The target was a DUF1902 domain-containing protein from Betaproteobacteria: MNRYCIWFLTPDDEVLRRAEVALDNTIHCHAVLEEIESQLAIDCGLSSVVIMEWKRFEEPAPSPFA

The starting antibody Fv, with heavy (HC) and light (LC) chains each numbered sequentially, was: VH: EVQLVQSGAEVKKPGESLKISCKGSGYTFTDYFIGWVRQMPGKGLEWMGYIYPKRDFKRYSEKFKVQVTISADKSISTAYLQWSSLKASDTAMYYCARSSEESLNPTVLGVWGQGTLVTVSS VL: DIVMTQTPLSLSVTPGQPASISCRSSQSLDEEGQPMSLHWYLQKPGQSPQLLIYEVSNRASGVPDRFSGSGSGTDFTLKISRVEAEDVGVYYCMQTLNGLPTFGQGTKVEIK

All structures and binding effects were computed rather than measured, and may be mistaken.

Compared with the starting design, the variant carrying HC F57L + HC R59S showed a predicted loss of affinity. Both mutations shortened CDR-H2 side chains, removing an aromatic ring and a positive charge. Neither design could be placed reliably on the target, so no contacts explained the loss.

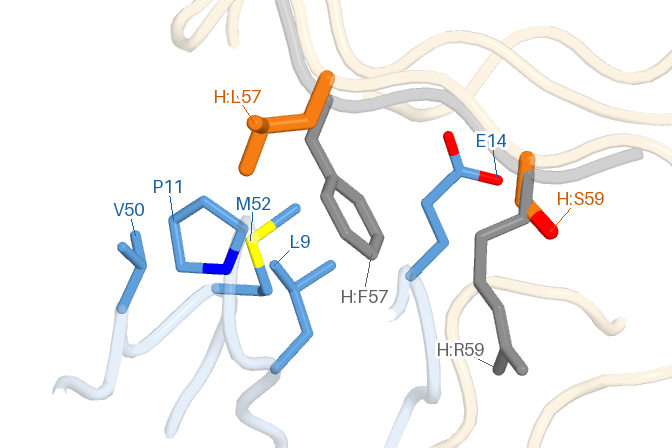
HC F57L + HC R59S near target Leu9, Glu14 and Val50, with the old binder overlaid on the new pose (old side chains gray, new orange, target blue). Here and below, any dashes link polar atoms that lie close in one sampled model; the text follows the consensus of the predictions, so the two can differ.

The modelled affinity of the HC Y32F + LC G99V variant seemed lower than that of the start. CDR-H1 lost a hydroxyl and CDR-L3 exchanged a flexible glycine for a branched residue, but the binding mode remained too uncertain to interpret.

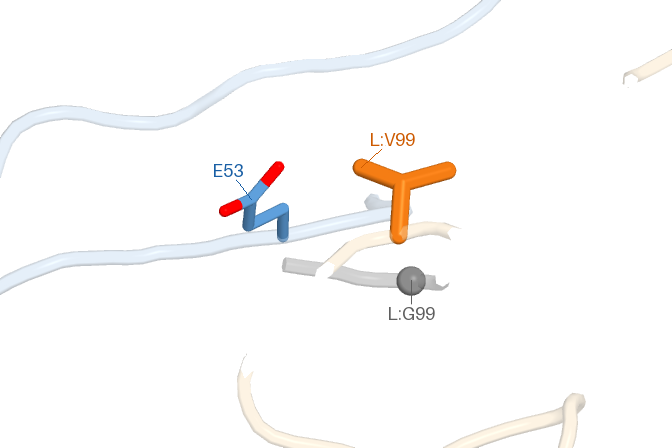
LC G99V near target Glu53, with the old binder overlaid on the new pose.

Engineered into the start, HC R55K + LC N98S roughly preserved predicted binding. A credible pose appeared, in which HC Lys55 of CDR-H2 formed a salt bridge with target Glu37 and a hydrogen bond to the backbone of target Val49. LC Ser98 found no lasting partner, and the start remained the running best.

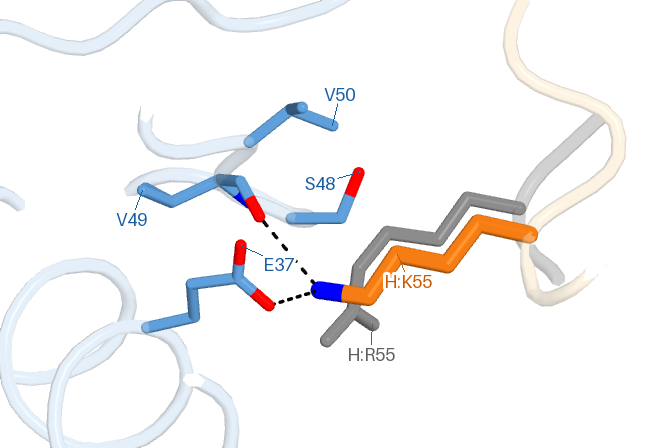
HC R55K beside target Glu37 and Val49.

The model suggested that HC R55K + HC L104G enhanced recognition of the target, and this variant became the running best. HC Lys55 again engaged target Glu37 and Val49, while HC Gly104 in CDR-H3 grazed the target strand from Met52 to Trp54. Since the lysine had brought no gain in the previous pairing, removing the bulky leucine plausibly helped, perhaps by letting the loop approach that strand.

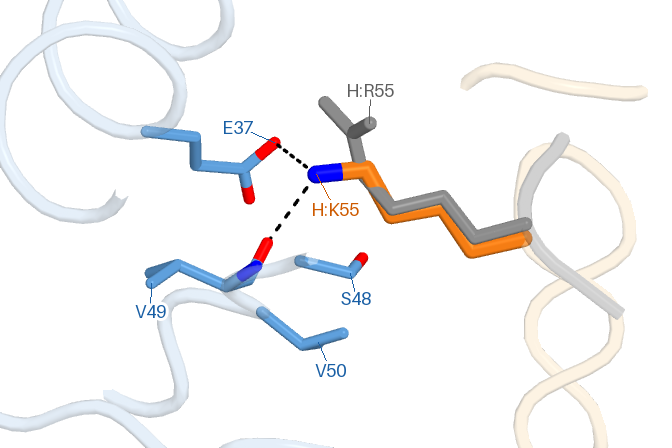
HC R55K with target Glu37, Ser48, Val49 and Val50.

The HC N105S + LC G33Y variant was predicted to bind about as strongly as the running best and was set aside. In CDR-L1, tyrosine rested against target Cys5, Trp7 and Phe57, where glycine had made little contact. Meanwhile, serine lost the hydrogen bond from HC Asn105 to target Glu53, so gains and losses may have cancelled.

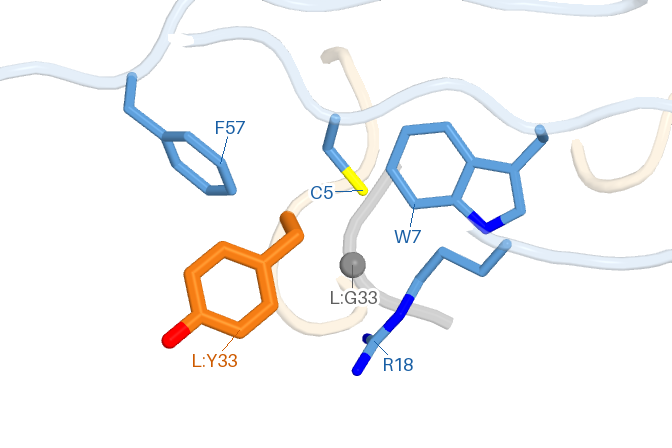
LC G33Y near target Cys5, Trp7 and Phe57, with the old binder overlaid on the new pose.

Predicted binding after HC N105L + LC P35Q was, tentatively, unchanged, and neither mutation was kept. HC Leu105 still touched target Glu53, but its nonpolar side chain could not hydrogen-bond. LC Gln35 gained a hydrogen bond to target Lys55 while giving up the proline's contact with target Trp7.

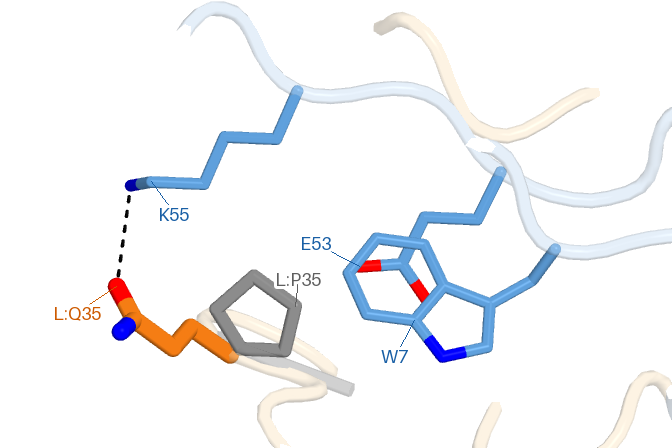
LC P35Q beside target Trp7, Glu53 and Lys55.

In comparison to the running best, the binder carrying HC P106R + LC P35F showed a large predicted gain in affinity and replaced it. HC Pro106 had simply leaned on target Met52. Arginine formed a salt bridge with Glu37 on the target helix, hydrogen-bonded to the backbone of target Ile51, and lay against target Met52 and Trp54.

Main-chain hydrogen bonds also joined HC Arg106 to target Met52 and HC Gly104 to target Trp54, while the backbone of LC Phe35 bonded to target Lys55. Proline restricts the backbone and lacks an amide hydrogen, so replacing it may have freed both loops to bond with the strand. Neither mutation was tested alone.

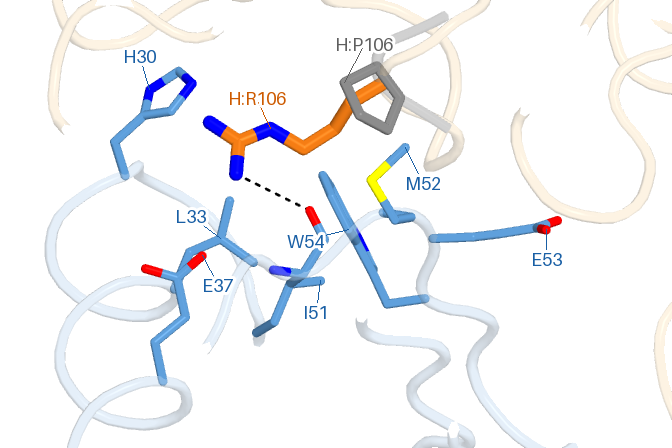
HC P106R among target Glu37, Ile51, Met52 and Trp54.

The computed affinity of the HC D31S + HC Y32I variant seemed about level with that of the running best, which stayed in place. In CDR-H1, HC Ser31 hydrogen-bonded to target Glu34, where aspartate had set like charges close together, and HC Ile32 kept the tyrosine's contact with target His30. Losses elsewhere, including the bond from LC Phe35 to target Lys55, may have offset that relief.

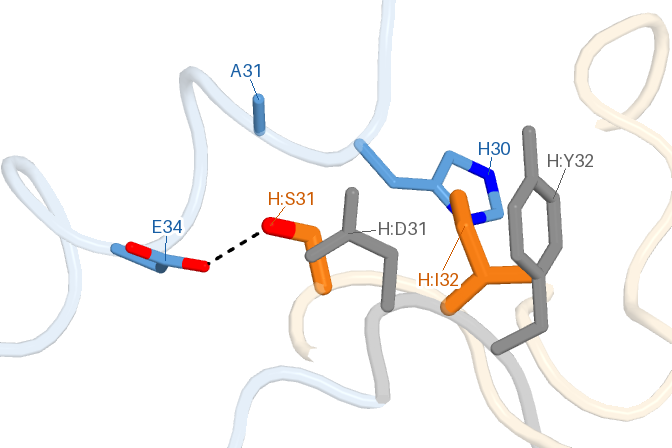
HC D31S + HC Y32I beside target His30, Ala31 and Glu34.

Introduced into the running best, HC G104S + LC F35I left predicted binding much the same and was not retained. HC Ser104 kept the main-chain bond to target Trp54 and added a side-chain hydrogen bond, suggesting room for a small residue. LC Ile35 still contacted target Lys55, although without the backbone bond.

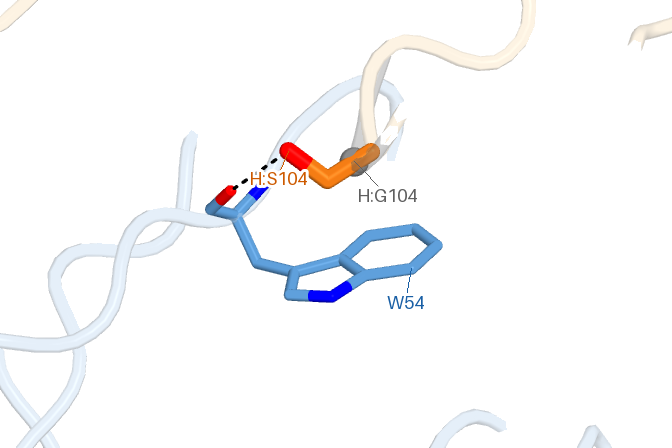
HC G104S beside target Trp54.

The model suggested that HC K55R + LC Q34E had little effect on recognition, so the running best stood. HC Arg55 maintained the salt bridge with target Glu37 but lost the bond to target Val49. LC Glu34 stayed against target Trp7 while replacing a hydrogen bond to target Glu53 with a like-charge encounter. The contacts did not explain why this cost so little.

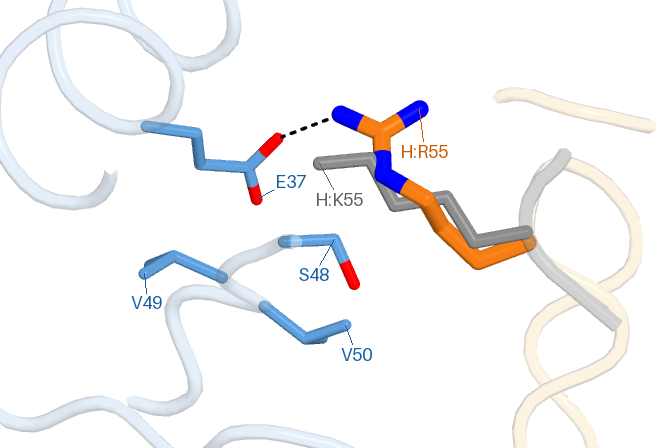
HC K55R near target Glu37, Val49 and Val50.

The HC Y52F + LC F35R variant was expected to bind about as strongly as the running best and was not adopted. HC Phe52 met target Val50 as tyrosine had, suggesting a dispensable hydroxyl. LC Arg35 left target Lys55 for contact with target Trp7 and a salt bridge with target Glu53, which in turn lost its hydrogen bond from LC Gln34.

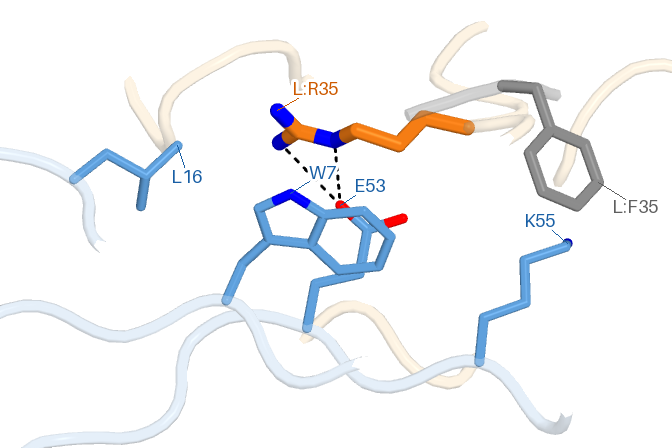
LC F35R among target Trp7, Glu53 and Lys55.

Modelled binding after HC D31R + HC K54G appeared unchanged, and the pair was dropped. HC Arg31 replaced an unfavorably placed acid and formed salt bridges with target Glu34 and Glu35, but glycine removed the bridge from HC Lys54 to target Glu34. The positive charge facing this helix had, in effect, moved between loops.

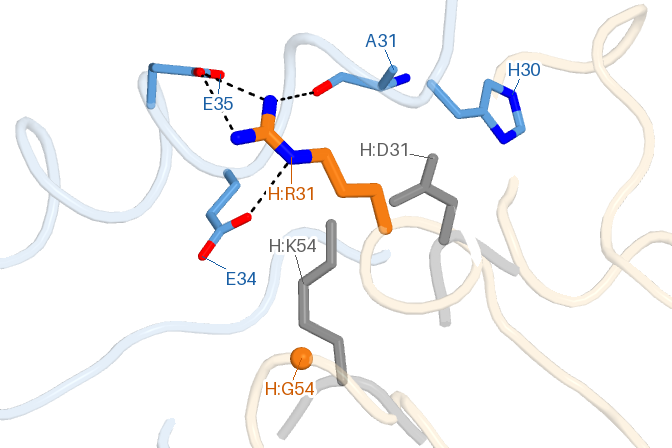
HC D31R + HC K54G near target Ala31, Glu34 and Glu35.

Against the running best, the binder carrying HC R106I + LC M36D showed a predicted loss of affinity and was discarded. HC Ile106 retained the main-chain bond and packing with target Met52 but no longer reached target Glu37, Ile51 or Trp54. LC residue 36 only brushed target Lys55 in either form, making the missing arginine the likelier cause.

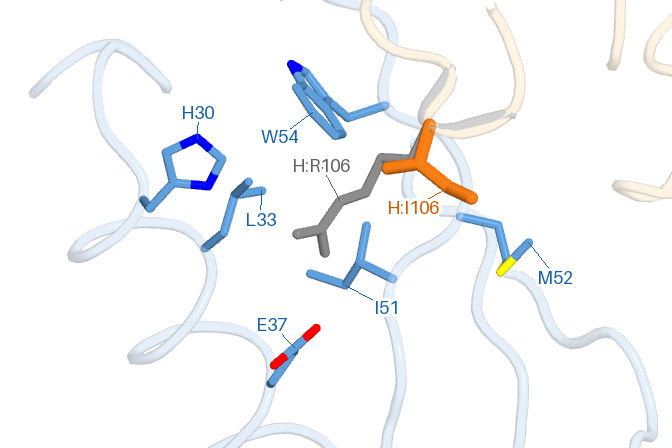
HC R106I among target Glu37, Ile51, Met52 and Trp54.

The predicted affinity of the HC F57L + LC G99A variant seemed higher, and it became the running best. HC Leu57 kept the phenylalanine's contacts with target Leu9, Pro11 and Val50 and added target Thr10, while LC Ala99 lightly touched target Leu9, Leu16 and Met52. Nearby, HC Tyr50 shifted from target Met52 to Leu9, and HC Arg59 traded its salt bridge with target Glu14 for a bond to the target Thr10 backbone.

This largely hydrophobic patch may have settled into a closer fit. However, HC F57L had fared worse alongside HC R59S in the starting design, so leucine alone could not be credited.

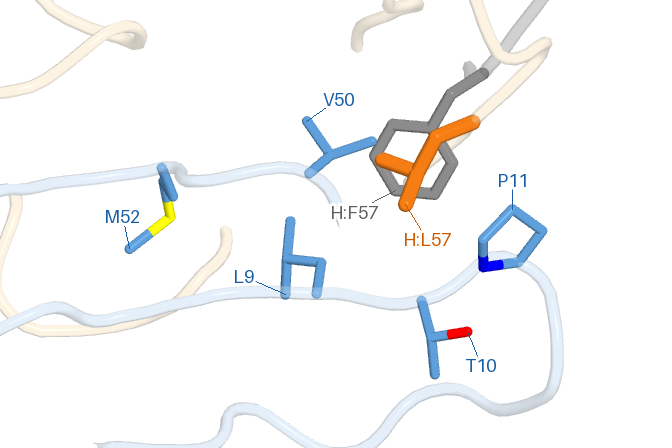
HC F57L against target Leu9, Thr10, Pro11 and Val50.

Built into the running best, HC Y32F + HC Y52F roughly preserved predicted binding and was not carried forward. The rings still lay against target His30 and Val50, respectively, which suggested that neither hydroxyl contributed much.

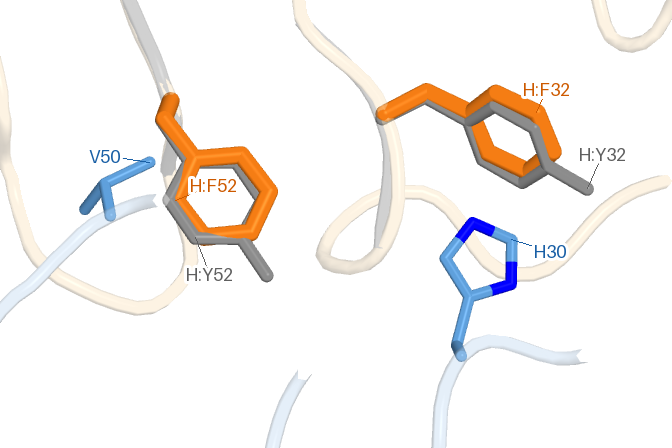
HC Y32F + HC Y52F beside target His30 and Val50.

The model suggested that HC L57F + HC G104S did not appreciably affect recognition, and the running best held. Restoring phenylalanine lost the contact with target Thr10, while serine again added a hydrogen bond to target Trp54. Either these effects balanced, or HC Leu57 offered little advantage on its own.

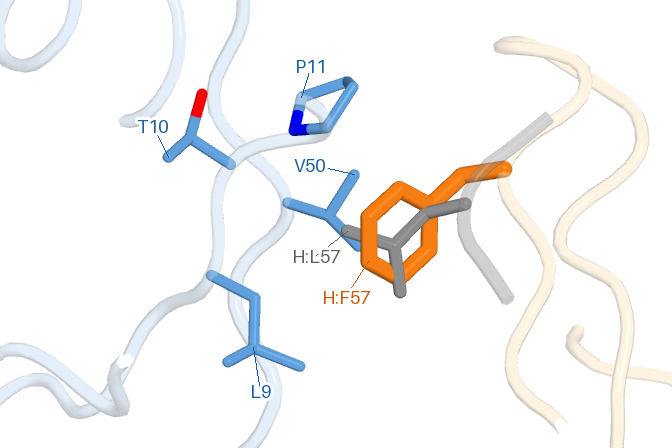
HC L57F near target Leu9, Thr10, Pro11 and Val50.

The HC R106K + LC E55K variant was predicted to bind far less strongly than the running best. HC Lys106 kept the strand contacts but, despite its positive charge, lost the salt bridge with target Glu37. In CDR-L2, reversing the charge of LC Glu55 broke its bridge with target Lys55 and placed lysine against lysine. Either change, or both, could have driven the large loss.

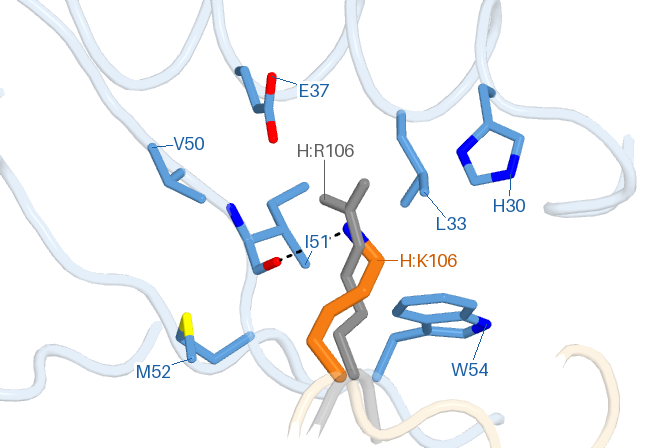
HC R106K among target Glu37, Ile51, Met52 and Trp54.

The best design overall, predicted to bind far better than the start, carried HC R55K + HC F57L + HC L104G + HC P106R + LC P35F + LC G99A: VH: EVQLVQSGAEVKKPGESLKISCKGSGYTFTDYFIGWVRQMPGKGLEWMGYIYPKKDLKRYSEKFKVQVTISADKSISTAYLQWSSLKASDTAMYYCARSSEESGNRTVLGVWGQGTLVTVSS VL: DIVMTQTPLSLSVTPGQPASISCRSSQSLDEEGQFMSLHWYLQKPGQSPQLLIYEVSNRASGVPDRFSGSGSGTDFTLKISRVEAEDVGVYYCMQTLNALPTFGQGTKVEIK

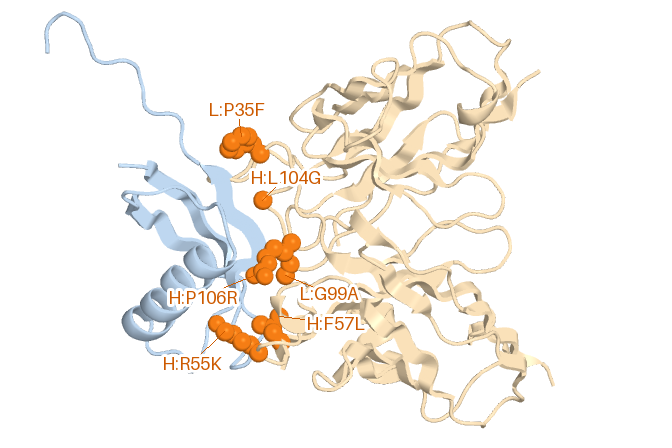
The final complex, with the target pale blue, the binder pale orange and side chains differing from the start as orange spheres.

Taken together, the predictions favored a CDR-H3 that paired its backbone with the target strand at Met52 and Trp54, using glycine or serine at HC 104 and arginine at HC 106. They also favored complementary charges: HC Arg106 and a lysine or arginine at HC 55 facing target Glu37, a positive residue near target Glu34, and LC Glu55 facing target Lys55.

The target patch of Leu9, Pro11, Val50 and Met52 suited hydrophobic partners, namely aromatic rings at HC 33, 50 and 52 and leucine or phenylalanine at HC 57, with alanine at LC 99 nearby. LC 35 accepted phenylalanine, isoleucine or arginine. With the caution that every mutation came paired, the predictions argued against leucine at HC 104, prolines at HC 106 and LC 35, replacing HC Arg106 even with lysine, and a positive charge at LC 55.